Scientist: A tryptophan, followed by two phenylalanines, marks a loop of our target, an Ecp2 effector domain-containing protein from Valsaceae. Residues are numbered sequentially along each chain.

The target is: MRASSALIILTGLAFSAYAASADEYTNDNCSGDPSYPHSPSWFFGDDQITIDDTTKAVKTDATLDTWGAYSEKTDDGDCAGDYLGDLDDDCHNVDTFISGKRIKCVALNVNAMGRKH

The starting nanobody is: QVQLQESGGGLVQPGGSLRLSCAASGFTVSTYDMGWFRQAPGKEREFVAASYPFYDITNYADSVKGRFTISTDNAKNTVYLQMNSLNSGDTAVYYCAAKERNVWREKPGRTEVYWGQGTQVTVSS

Colleague: All structures and binding effects here are computed, not measured. The nanobody covers that aromatic patch, target W42, F43 and F44, while its CDR2 and CDR3 loops reach target D65 and V110. Each candidate builds on the running best, which changes only when I say so.

Scientist: Estimate whether T31D, in the binder's CDR1, improves, impairs or maintains binding.

Colleague: It likely maintains it. Neither threonine nor aspartate holds a lasting contact with the target, although nearby binder D33 gains packing and a hydrogen bond with target W42.

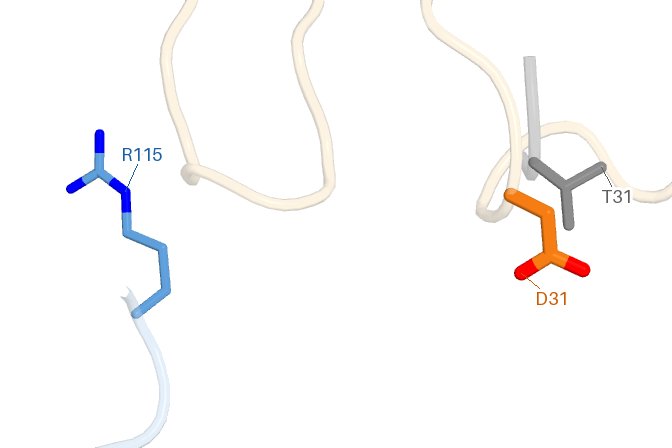
T31D with target R115, showing the old side chain in gray, the new in orange and the target in blue. Each close-up shows one of several predicted models, with close polar atoms joined by dashes; a bond that most other predictions lack is treated as absent in the text.

Scientist: In what direction, if any, would I57L in CDR2 move binding?

Colleague: It is predicted to stay put. Isoleucine rests against target L64, whereas leucine only grazes L64 and A17, so a close fit here may matter little.

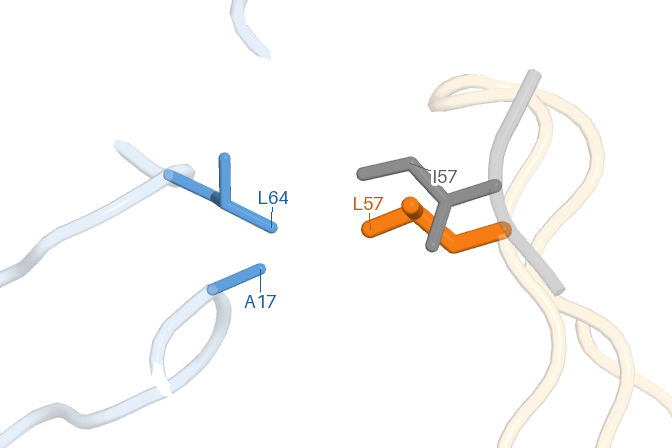
I57L with target A17 and L64.

Scientist: Do P53E and F54N, both in CDR2, leave binding unchanged?

Colleague: No, predicted binding goes down. Position 53 makes no lasting contact either way, but N54 gives up the phenylalanine's contact with target V110. The pose shifts, and binder Y55 loses its hydrogen bonds to target L64, D65 and N111. Losing either the ring or the proline's stiffness could be responsible.

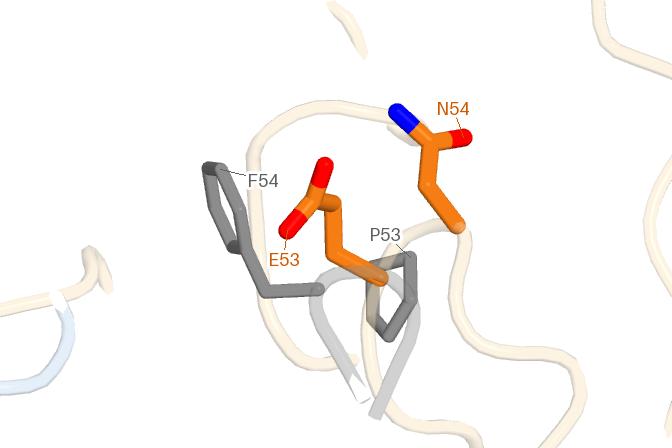
P53E and F54N, with the old binder laid onto the new pose and no target residue close enough to draw.

Scientist: Rank S30G, in CDR1, against the running best: which binds more strongly?

Colleague: Neither; the predictions look equivalent. Serine and glycine both lack stable target contacts. Polar contacts appear elsewhere, including a salt bridge from binder R110 to target D76, without evident benefit.

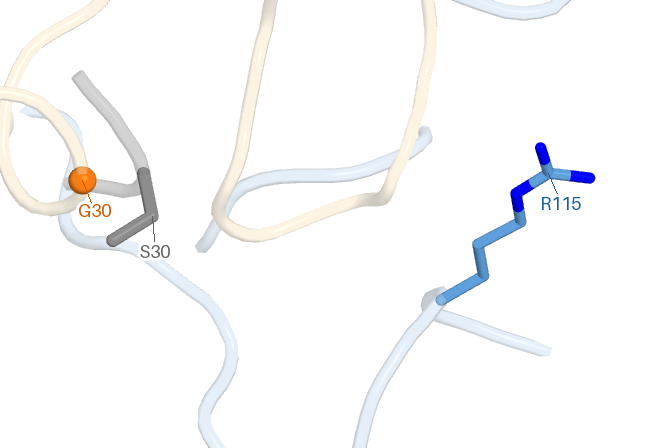
S30G with target R115.

Scientist: Would F54Y improve, impair or maintain binding?

Colleague: It likely maintains it. Tyrosine lies against target V110 as phenylalanine does, suggesting that the hydroxyl is tolerated, though the pose shifts and binder W115 leaves target F44.

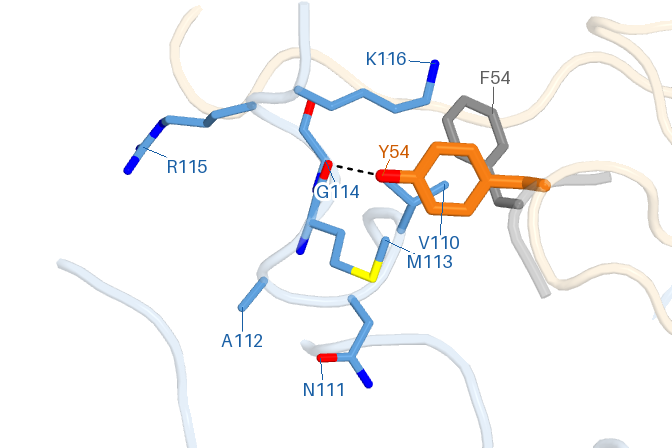
F54Y with target V110 through K116.

Scientist: Which way, if any, would Y52F in CDR2 move binding?

Colleague: Neither way, by prediction. The ring still meets target W42, so the hydroxyl seems dispensable in this design. Binder I57 also picks up target F15.

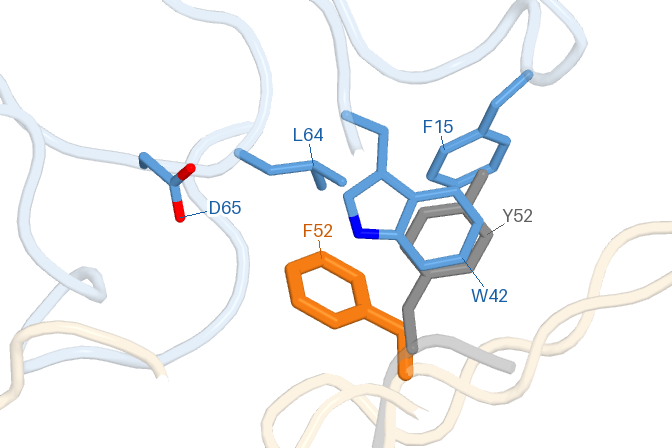
Y52F with target F15, W42, L64 and D65.

Scientist: Does F54Y together with N102D, in CDR3, leave binding unchanged?

Colleague: No, predicted binding falls sharply, and no reliable pose emerges. F54Y alone is neutral, which points to N102D. Binder N102 lies against target N109 and hydrogen-bonds to the backbone of L108 and V110. Aspartate lacks the amide's side-chain donor and brings negative charge near target D47, either of which could hurt.

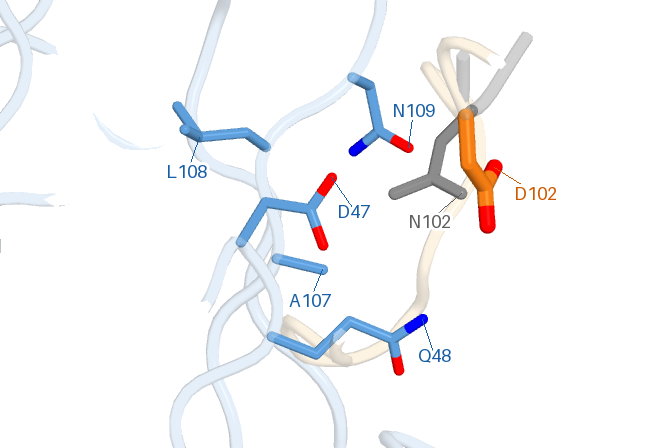
N102D laid onto the earlier design's pose, with target D47, Q48, A107, L108 and N109.

Scientist: Which binds more strongly, the running best or a candidate with D33I in CDR1 and F54E?

Colleague: The running best, as modelled. Its D33 touches target F43 and its F54 touches target V110, while the candidate cannot be placed with confidence. Glutamate seems a poor partner for a greasy valine, but the mutations' effects cannot be separated.

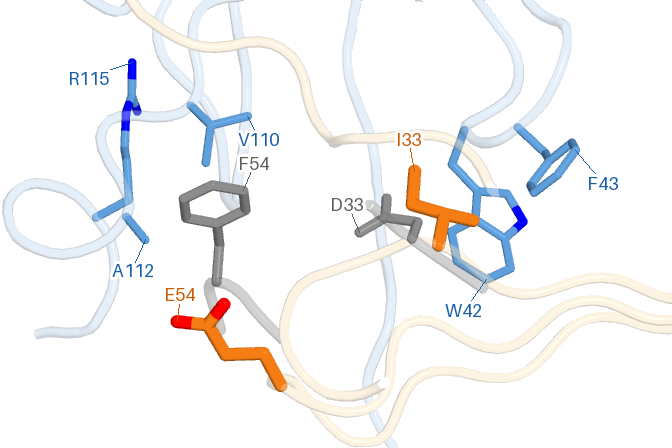
D33I and F54E with target W42, F43, V110, A112 and R115.

Scientist: Estimate what R105P, in CDR3, does to binding.

Colleague: It likely improves it, and this becomes the running best. Proline keeps the backbone hydrogen bond to target Y70 and the contact with Y83, while giving up arginine's salt bridge to D86 and its contacts with N109 and V110. Binder V103 gains packing and a backbone hydrogen bond with target R115, and binder E106 meets Y83. Proline may stiffen the loop in a shape that fits.

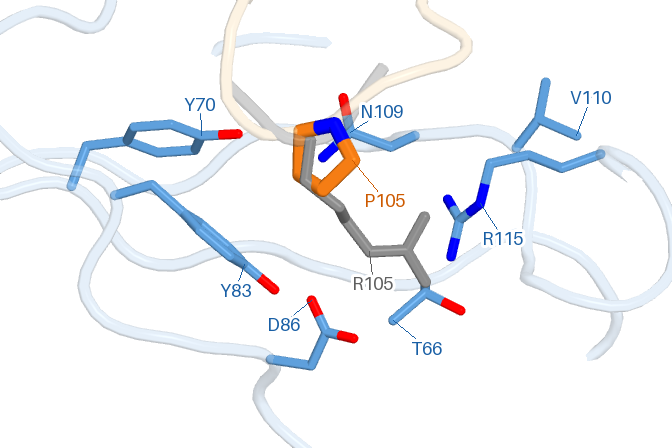
R105P with target Y70, Y83, D86, N109, V110 and R115.

Scientist: In what direction would D33N with P108L, in CDR3, move binding?

Colleague: Upward, by prediction, so both join R105P in the running best. Binder P108 touches only target Y70, whereas leucine reaches Q48, Y70, C79 and A107, plausibly filling a largely nonpolar hollow. Binder N33 keeps target F43, adds W42 and removes a charge beside those rings. Neither mutation can claim the gain alone.

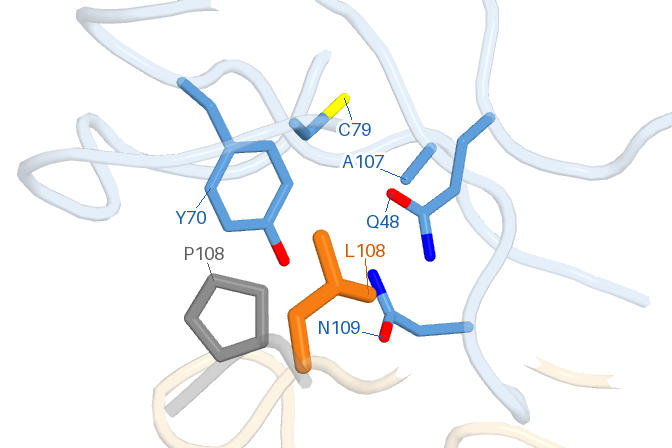
P108L with target Q48, Y70, C79, A107 and N109.

Scientist: Does P105M leave binding unchanged?

Colleague: No, predicted binding drops steeply, with no dependable pose. Proline nestles against target Y83 and R115 and keeps the backbone bond to Y70. Flexible methionine may lose the loop shape, while lacking the polar bonds that arginine offers.

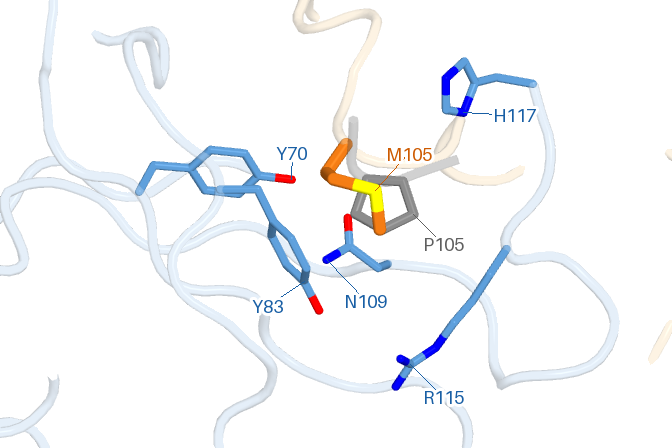
P105M with target Y70, Y83, N109, R115 and H117.

Scientist: How does N33E rank against the running best?

Colleague: The running best is predicted to bind more strongly. Glutamate still touches target W42 and F43 and adds a hydrogen bond to the F44 backbone. But the pose shifts, separating binder F37 from F43 and binder A50 from W42. A longer, charged side chain may crowd the patch.

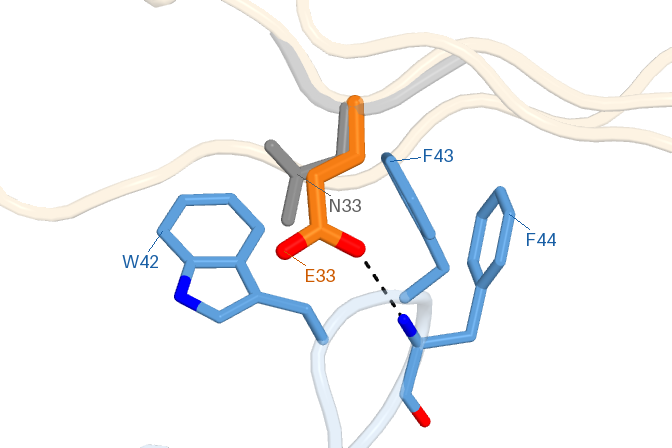
N33E with target W42, F43 and F44, the old binder laid onto the new pose.

Scientist: Would Y52V with Y55W, in CDR2, improve, impair or maintain binding?

Colleague: The pair likely impairs it greatly. In the running best, Y52 touches target F15 and W42 and hydrogen-bonds to W42; valine keeps only the W42 packing. Tryptophan at 55 still touches target L64 and N111 and bonds to D65, but loses tyrosine's hydrogen bonds to the L64 and N111 backbone. Either loss could matter.

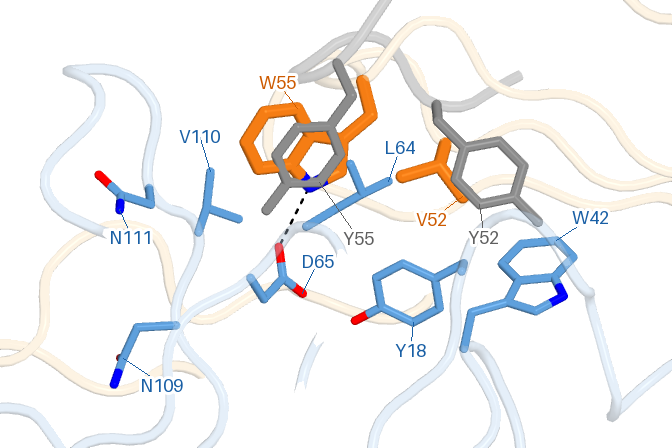
Y52V and Y55W with target W42, L64, D65, V110 and N111.

Scientist: Which way would Y55M with P105S move binding?

Colleague: Far downward, in the prediction, and no trustworthy pose remains. Methionine cannot reproduce tyrosine's hydrogen bonds around target D65, and serine lacks the rigid ring that sits against target Y83 and R115. Both are plausible causes.

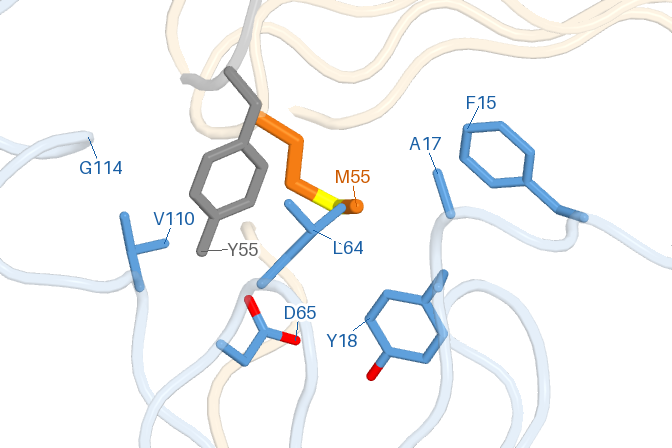
Y55M laid onto the earlier design's pose, with target F15, L64, D65 and V110.

Scientist: Do N59F in CDR2 and R110K in CDR3 leave binding unchanged?

Colleague: No, predicted binding goes down. Position 59 trades target F15 for A14, and binder I57 loses F15 too, although binder F47 gains it. Lysine fails to keep arginine's salt bridge to target D78, perhaps because it is shorter. The cost could come from either site.

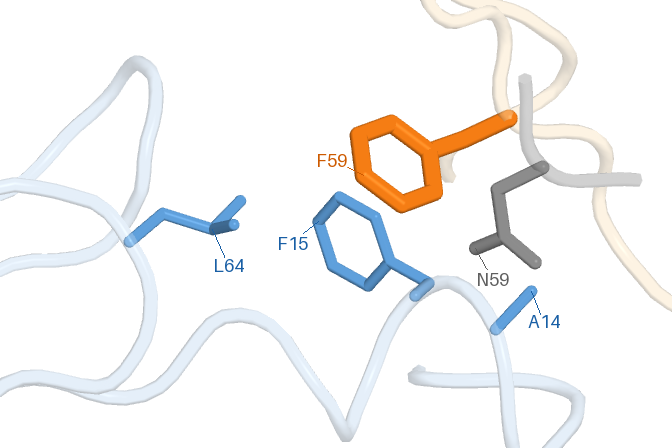
N59F with target A14, F15 and L64.

Scientist: Rank Y52F with F54Y against the running best.

Colleague: The running best appears stronger in the prediction. Binder F52 keeps target W42 and gains V110, but loses F15 and the hydrogen bond to W42. Binder Y54 keeps V110 and trades G114 for A112, while binder V103 and W104 lose their packing against target R115. Each mutation alone is neutral in the starting design, so the pairing or the changed background may explain the decline.

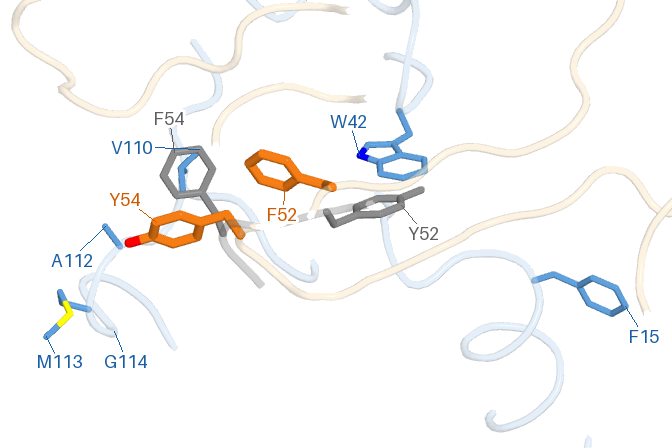
Y52F and F54Y with target F15, W42, V110, A112 and G114.

Scientist: Which design is best overall?

Colleague: The one carrying D33N, R105P and P108L. It is predicted to bind far better than the start, with moderate confidence in its interface.

Its sequence is: QVQLQESGGGLVQPGGSLRLSCAASGFTVSTYNMGWFRQAPGKEREFVAASYPFYDITNYADSVKGRFTISTDNAKNTVYLQMNSLNSGDTAVYYCAAKERNVWPEKLGRTEVYWGQGTQVTVSS

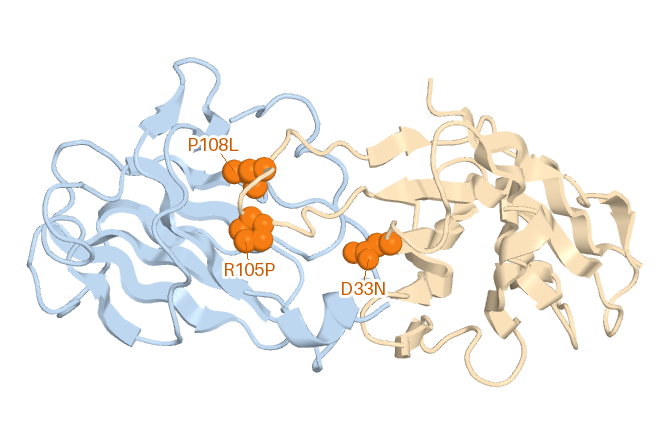
The final complex, with the target pale blue, the binder pale orange and the changed side chains as orange spheres.

Scientist: What does this target want from a binder?

Colleague: The predictions favor covering target W42, F43 and F44 with binder F37, A50, Y52 and V113, alongside a compact, neutral N33. They favor an aromatic ring at binder 54 against target V110, tyrosine at 55 and arginine at 101 toward target D65, and an amide at 102 beside target N109. Further along CDR3, the preferred design puts proline at 105 against target Y83, leucine at 108 beside Y70, and arginine at 110 toward D78.

They argue against glutamate at 33 and methionine at 105, and probably aspartate at 102. Removing the rings at 52 or 54, or the tyrosine at 55, also looks risky, though that evidence comes from paired mutations. Even individually tolerated swaps need checking again when combined or moved into a new design.